# Mutating an antibody against holo-[acyl-carrier-protein] synthase

Our target is a bacterial holo-[acyl-carrier-protein] synthase: MIVGTGVDLAEVDRIQRSIERYGDKFIKRIYTPGEIAYVERKANKFERYAARFAAKEAGMKAIGTGWRHGVRWQDFEVANLRTGKPTLLLHGVAARYAEKLGVKNIALSITHTAALGMAHVILEN

Our starting antibody Fv, numbered sequentially along each chain, is: VH: QVQLVQSGAEVKKPGSSVKVSCKASGGSSLFSFFSWVRQAPGQGLEYLGYIVPLNDFTNYNEKFKGRVTITADKSTSTAYMELSSLRSEDTAVYYCARKDPSDDDDDGELGVWGQGTMVTVSS VL: DVVMTQSPLSLPVTLGQPASISCRSSQSLVDFDGDNYLNWFQQRPGQSPRRLIYKASNRASGVPDRFSGSGSGTDFTLKISRVEAEDVGVYYCMQSWLQPLTFGQGTKLEIK

Structure prediction before any mutation:
Amino acid sequence: MIVGTGVDLAEVDRIQRSIERYGDKFIKRIYTPGEIAYVERKANKFERYAARFAAKEAGMKAIGTGWRHGVRWQDFEVANLRTGKPTLLLHGVAARYAEKLGVKNIALSITHTAALGMAHVILEN
Amino acid sequence: QVQLVQSGAEVKKPGSSVKVSCKASGGSSLFSFFSWVRQAPGQGLEYLGYIVPLNDFTNYNEKFKGRVTITADKSTSTAYMELSSLRSEDTAVYYCARKDPSDDDDDGELGVWGQGTMVTVSS
Amino acid sequence: DVVMTQSPLSLPVTLGQPASISCRSSQSLVDFDGDNYLNWFQQRPGQSPRRLIYKASNRASGVPDRFSGSGSGTDFTLKISRVEAEDVGVYYCMQSWLQPLTFGQGTKLEIK
Repeated sequence: MIVGTGVDLAEVDRIQRSIERYGDKFIKRIYTPGEIAYVERKANKFERYAARFAAKEAGMKAIGTGWRHGVRWQDFEVANLRTGKPTLLLHGVAARYAEKLGVKNIALSITHTAALGMAHVILEN
Repeated sequence: QVQLVQSGAEVKKPGSSVKVSCKASGGSSLFSFFSWVRQAPGQGLEYLGYIVPLNDFTNYNEKFKGRVTITADKSTSTAYMELSSLRSEDTAVYYCARKDPSDDDDDGELGVWGQGTMVTVSS
Repeated sequence: DVVMTQSPLSLPVTLGQPASISCRSSQSLVDFDGDNYLNWFQQRPGQSPRRLIYKASNRASGVPDRFSGSGSGTDFTLKISRVEAEDVGVYYCMQSWLQPLTFGQGTKLEIK
């Protein structure tokens, strides 16, 4: 049974401008150390940051809490399986909400163009 | 309270493999990491890696990459650590550990530990 | 890897007296929100490690008030206000900011 879904679009230019204007303050507020390390090794880093921003927003929408009740951006972490496939790790308060929903499986899909990052999260019990 | 119970001691020959189990009881969470740490006799603690049972995501200490495999069985709340191509320097107590899910604000690591499994590698 | 350096490595202490253990990391352990991802563990002889402190200064559940942690960035301290016989063992700091998790060398606390 699907117990939650979320989708989000993030504009690459908006993410790039936020990073250029606010630097480490923006990056460290939104992204985990692991996400930063991964993205900073890659070309097209702004597209990859935008896609991860969208994934975190989609995850938050899927659990249904909003950015409140102690749910933080770093509670959602995009990581890559050995196959290279992205997956969503849940931490802290977000993980506790997902557990209360009975979540037993998470599906994540990420795509992007030069202009947009998109992510879709499905939570199943 | 959460408890971690590990499999019994093992004696192995060089070049073989060992697989240690760690069963969680008393409030297991699919979102908690199972971490593995070892301690050679008279030595300090050394981190091997972790698994997230929900996603089967693993992260290994590069020192052991290629020799260590960590797996999990969600249905039994059990994690496994397998170390291959054993050498005498792999003789150690192997611990599993994870976050303590009973502390709402506990973002710390390794809050709950298993009893340890002695693995002896000798010819 | 983040290198964790403890001092002293051997710490003989008289019962009832204070003890202090230092831990230094090779890079900062502070996240965006100002939290320090430094942990302290106690390992009594023949036992598994037990977590004492997480996020530099938070006592884990069931840890006596005589244990306290402090510090930020790269320099951290564990203090025992009045050492008791049961405090004998090895103490480890550990950083949990970056993978792989790394431990200090350990500090052996002995009653003298």

Every structure and effect we discuss comes from a computer prediction, not a measurement.

## 1. Heavy N55Q

We begin in CDR-H2, where heavy Asn55 hydrogen-bonds to target Thr87 and the Leu88 backbone and rests against Leu89. With glutamine here, predicted binding stays about level, and the starting design remains our baseline. The longer amide keeps only the backbone bond, at no apparent cost in this setting.

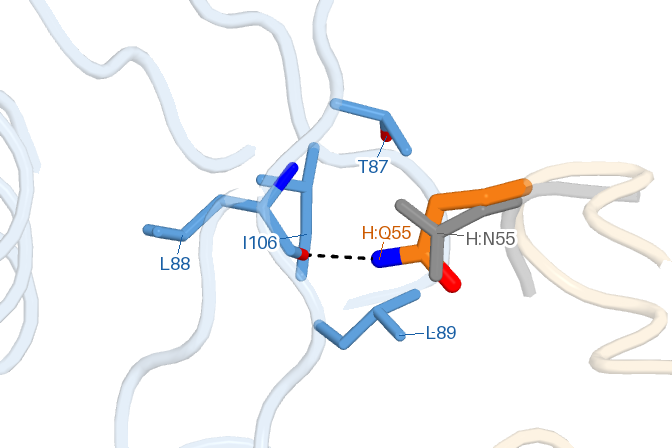
Heavy N55Q is shown with the old side chain in gray, the new in orange, and target Thr87, Leu88, Leu89 and Ile106 in blue. In every panel, a dashed line is a polar contact in that particular model; the text follows the consensus of the predictions, so the two can differ.

## 2. Heavy D107P

Heavy Asp107, in CDR-H3, only grazes target Arg72 and Gly92. For proline, the predicted verdict is strongly favorable, and this mutant becomes the baseline. Pro107 lightly brushes target Leu90, His91 and Gly92, which hardly explains so large a gain. Perhaps its ring stiffens the loop in a useful shape.

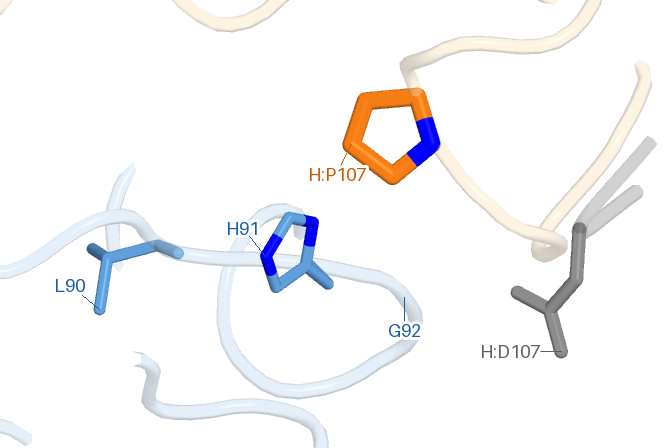
Heavy D107P appears beside target Leu90, His91 and Gly92, with the old binder laid onto the new pose.

## 3. Heavy N55Q

With Pro107 in place, we return to heavy Asn55, still engaging target Thr87, Leu88 and Leu89. According to the prediction, the glutamine mutant binds worse than the baseline. It holds the Leu88 backbone and Leu89 but lets go of Thr87, so the shorter amide may fit this strand better.

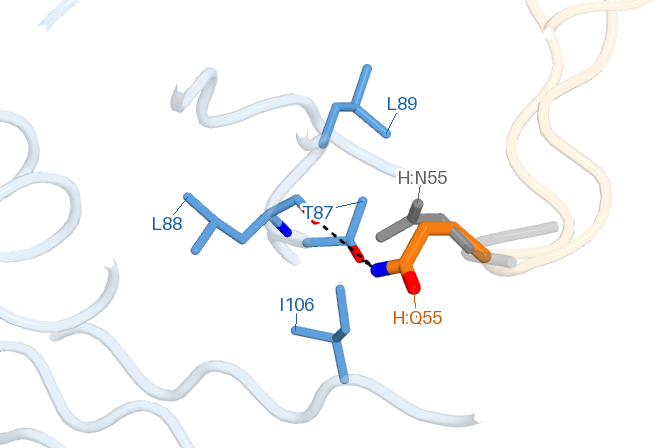
Heavy N55Q faces target Thr87, Leu88, Leu89 and Ile106.

## 4. Heavy F57Y + E109S

Heavy Phe57, in CDR-H2, lies against target Ala79, Asn80, Leu81 and Leu89, while heavy Glu109, in CDR-H3, has no lasting partner. Our model suggests that the pair greatly enhances recognition, and we carry both forward.

Tyr57 covers the same patch, and Ser109 stays unengaged. Elsewhere, heavy Leu54 reaches target Asn105 and heavy Lys74 bonds to the target's Lys104 backbone, while light Asp31 loses a salt bridge to target Arg72. The added hydroxyl or the removed charge might help, but we cannot separate them.

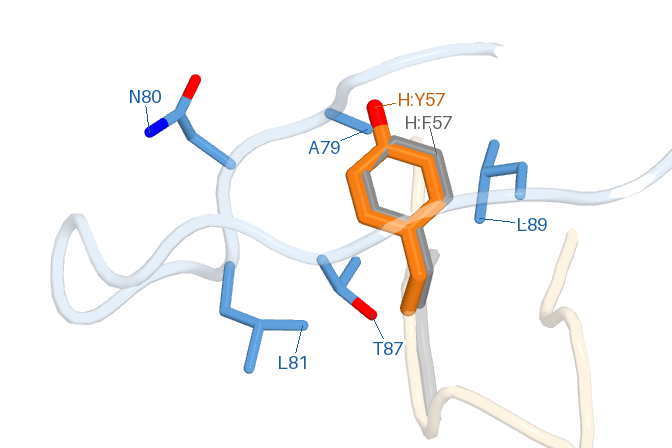
Heavy F57Y is drawn with target Ala79, Asn80, Leu81, Thr87 and Leu89.

## 5. Light F32Y + W97Y + L98Y

Now to the light chain, where Phe32 in CDR-L1 meets target Arg29, and Trp97 and Leu98 in CDR-L3 meet target Pro33. Given tyrosine at all three, predicted binding rises, and we have a new baseline.

The tyrosines keep those partners. Heavy Phe33 gains contact with target His91 and the light Asp31 bridge returns, while the recent contacts of heavy Leu54 and Lys74 disappear. Rings with polar tips plausibly suit this exposed helical surface, though no single mutation can take the credit.

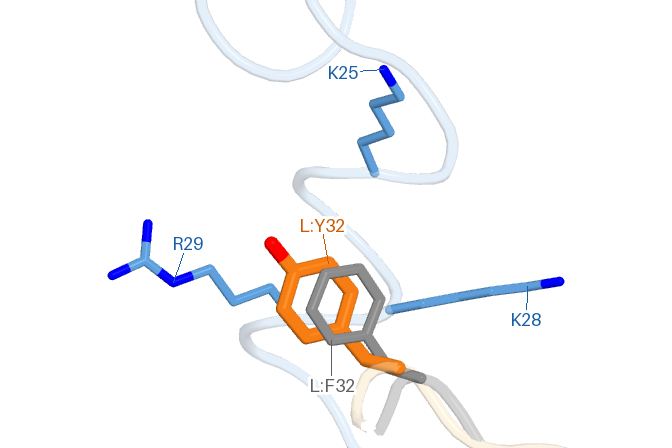
Light F32Y sits by target Lys25, Lys28 and Arg29.

## 6. Heavy D104L

Heavy Asp104, in CDR-H3, has no consistent contact with the target. Looking at leucine, the computed verdict is unfavorable, so aspartate stays. Leu104 does reach target Arg96, but a new contact need not be a gain. Trading an acid for a greasy group near arginine may be a poor exchange.

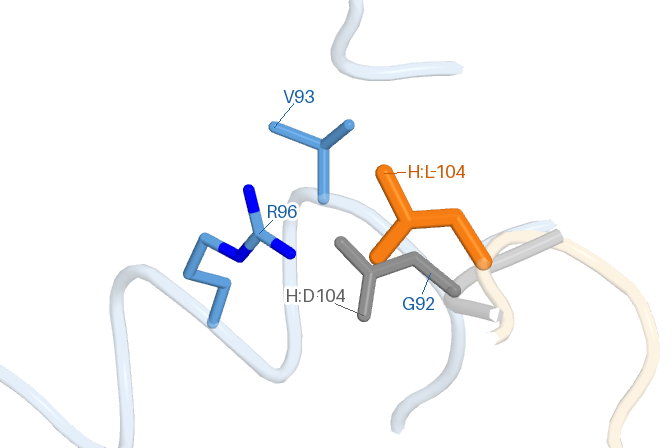
Heavy D104L is shown with target Gly92, Val93 and Arg96.

## 7. Light D31N

Light Asp31, in CDR-L1, forms a salt bridge with target Arg72. The asparagine mutant is predicted to bind much like the baseline, which we keep. Asn31 hydrogen-bonds to target Gln74 instead, and one polar interaction may compensate for the other.

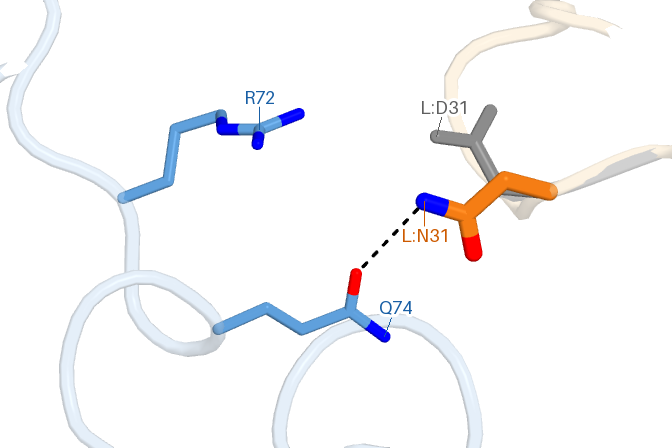
Light D31N appears with target Arg72 and Gln74.

## 8. Heavy N55D

Here heavy Asn55, bonded to target Thr87 and the Leu88 backbone, becomes an acid of similar size. Our model suggests that this severely hinders recognition, and the baseline stands. The mutant cannot be placed reliably, so we have no contacts to read. Aspartate lacks the amide's hydrogen-bond donor and would bring charge near target Leu89, either of which could be responsible.

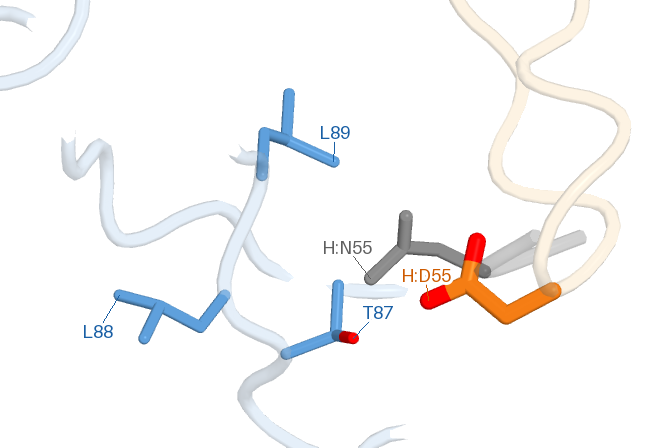
Heavy N55D is laid onto the earlier design's pose, beside target Thr87, Leu88 and Leu89.

## 9. Heavy S102E + heavy D104L + light A60D

Heavy Ser102 and Asp104 in CDR-H3, like light Ala60 in CDR-L2, have no regular target partner. With all three mutated, predicted binding drops, and we keep none.

Leu104 leans on target Gly92 and Arg96 and makes a backbone-to-backbone bond with Gly92. The new acids find no partner, and heavy Ser29 loses its hydrogen bond to target Glu99. D104L was unfavorable alone, so it may contribute here.

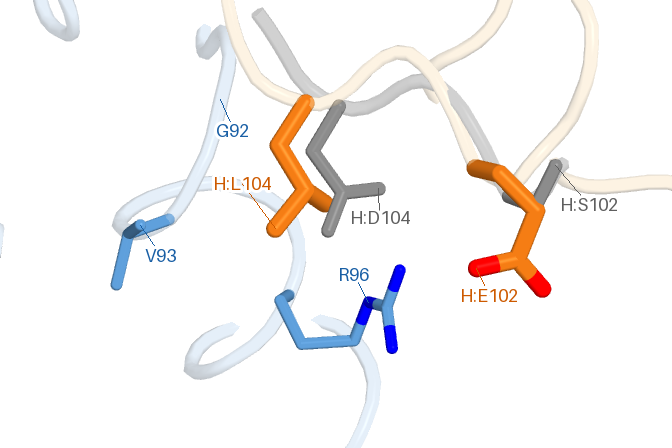
Heavy D104L and S102E are drawn with target Gly92, Val93 and Arg96.

## 10. Heavy N55Q

In our current baseline, heavy Asn55 still bonds to target Thr87 and Leu88 and nestles against Thr87 and Leu89. For glutamine, the predicted verdict is now strongly unfavorable, so asparagine stays.

Gln55 keeps the backbone bond and touches Thr87, but the Thr87 hydrogen bond and Leu89 contact go. Heavy Pro107 also leaves target His91. The price of the extra methylene apparently depends on the surrounding design.

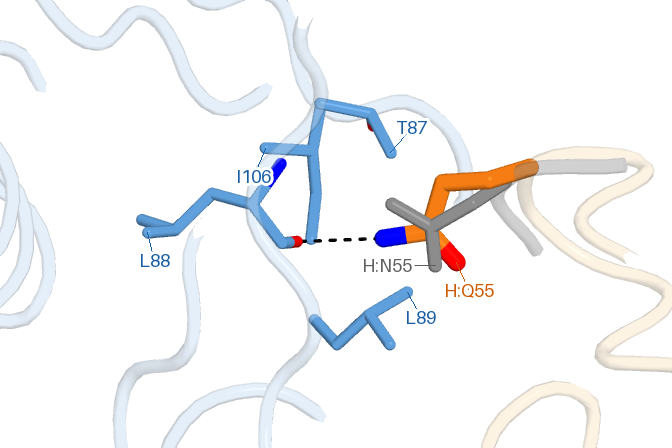
Heavy N55Q lies alongside target Thr87, Leu88, Leu89 and Ile106.

## 11. Heavy N55Q + light A60D

We again replace heavy Asn55 on the target's Thr87–Leu89 strand, now together with the unengaged light Ala60. According to the prediction, this mutant binds worse than the baseline, and we set it aside. Light Asp60 finds no partner. Heavy Gln55 retains everything except the Thr87 hydrogen bond, which suggests that this bond matters.

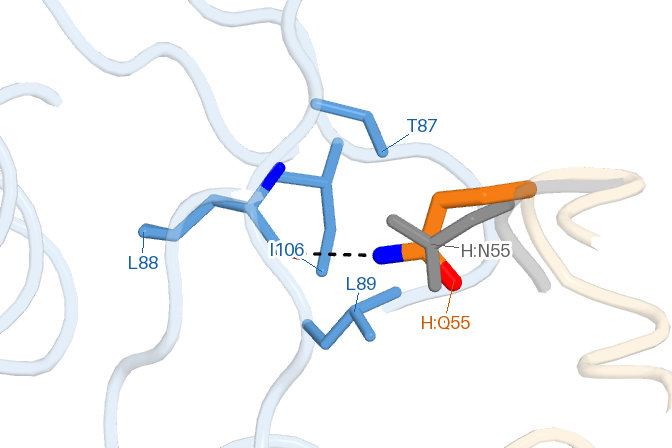
Heavy N55Q is seen with target Thr87, Leu88, Leu89 and Ile106.

## 12. Heavy P107R

Heavy Pro107 now rests against target His91. Our model suggests that arginine hinders recognition, so we keep proline. Arg107 merely skims target Thr32, Gln74, Glu77 and His91, although heavy Asp106 gains a salt bridge to target Arg72. That bridge presumably cannot repay the loss of proline's fit or rigidity.

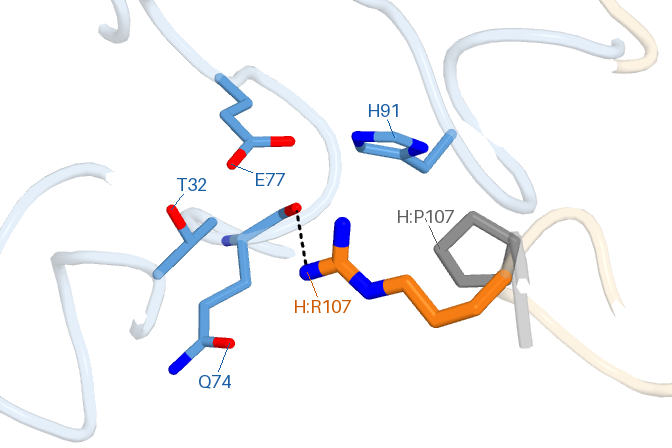
Heavy P107R is shown among target Thr32, Gln74, Glu77 and His91.

## 13. Light D35N

Light Asp35, in CDR-L1, has no persistent hold on the target. Given asparagine, predicted binding stays roughly level, and the baseline is unchanged. Asn35 only brushes target Arg72, so charge at this position seems to matter little.

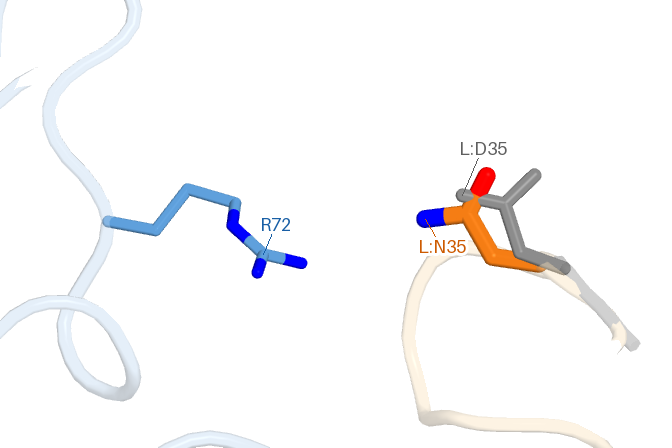
Light D35N appears near target Arg72.

## 14. Heavy S102E + D104L

Heavy Ser102 and Asp104, neither firmly touching the target, now change without the light-chain mutation. The computed verdict is unfavorable, and we keep neither change. Leu104 contacts target Gly92, Val93 and Arg96, while Glu102 approaches target Glu99. Repulsion between those acids is plausible, though the leucine alone might account for the drop.

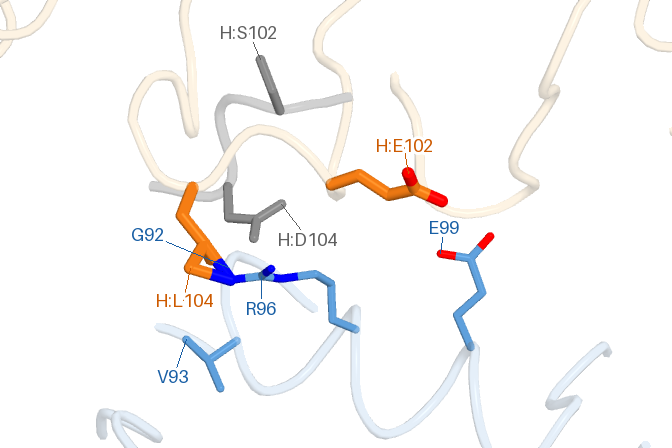
Heavy D104L and S102E are shown with target Gly92, Val93, Arg96 and Glu99.

## 15. Heavy F31H

Heavy Phe31, in CDR-H1, sits among target Leu90, Ala95, Ala98, Glu99 and Val103. The histidine mutant is predicted to bind far worse than the baseline, so phenylalanine stays. His31 loses Ala98 and Val103, and heavy Asn55 slips off target Leu89. A smaller, more polar ring probably fills this largely hydrophobic pocket poorly.

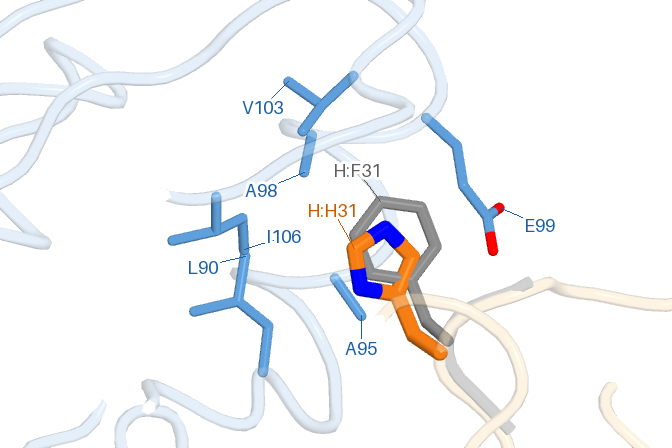
Heavy F31H is drawn amid target Leu90, Ala95, Ala98, Glu99, Val103 and Ile106.

## 16. Heavy N55Q + D56E

Two CDR-H2 neighbors lengthen together: heavy Asn55, on target Thr87, Leu88 and Leu89, and heavy Asp56, which grazes target Leu81. Our model suggests that the pair leaves recognition about the same, and we retain the baseline.

Gln55 touches Thr87 and bonds to the Leu88 backbone, while Glu56 has no stable partner. Glu56 may offset the glutamine's cost indirectly, but the contacts do not show how.

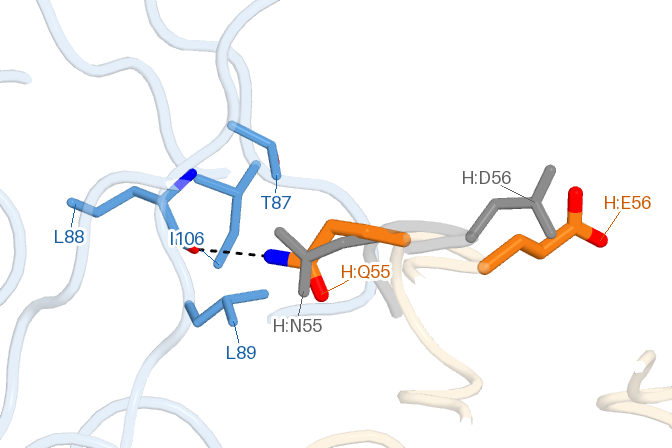
Heavy N55Q and D56E appear with target Thr87, Leu88, Leu89 and Ile106.

## What this target wants

Our best design carries heavy F57Y + D107P + E109S and light F32Y + W97Y + L98Y. It has a confidently modelled interface and is predicted to bind far better than the start.

Here is its sequence: VH: QVQLVQSGAEVKKPGSSVKVSCKASGGSSLFSFFSWVRQAPGQGLEYLGYIVPLNDYTNYNEKFKGRVTITADKSTSTAYMELSSLRSEDTAVYYCARKDPSDDDDPGSLGVWGQGTMVTVSS VL: DVVMTQSPLSLPVTLGQPASISCRSSQSLVDYDGDNYLNWFQQRPGQSPRRLIYKASNRASGVPDRFSGSGSGTDFTLKISRVEAEDVGVYYCMQSYYQPLTFGQGTKLEIK

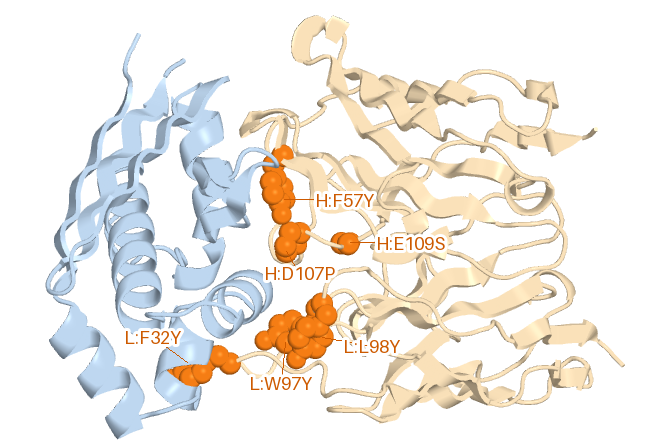
The final complex shows the target in pale blue, the binder in pale orange, and side chains changed from the start as orange spheres.

So what should we take away? On the heavy chain, the predictions favor a hydrophobic ring, Phe31, in the target pocket around Leu90 and Val103. They favor a short neutral amide, Asn55, bonding to target Thr87 and Leu88, and proline at heavy 107 beside target His91.

They also favor aromatic cover: heavy Tyr57 over target Leu81 and Leu89, light Tyr32 against target Arg29, and light Tyr97 and Tyr98 against target Pro33. These tyrosines, like heavy Ser109, arrived in groups, so their individual value is uncertain. Light Asp31 and Asp33 pair with target Arg72, though light 31 tolerates a neutral amide.

Finally, the predictions argue against histidine at heavy 31, aspartate at heavy 55, arginine at heavy 107, and leucine at heavy 104, despite its added contacts. Glutamine at heavy 55 is at best neutral for predicted binding, and often costly.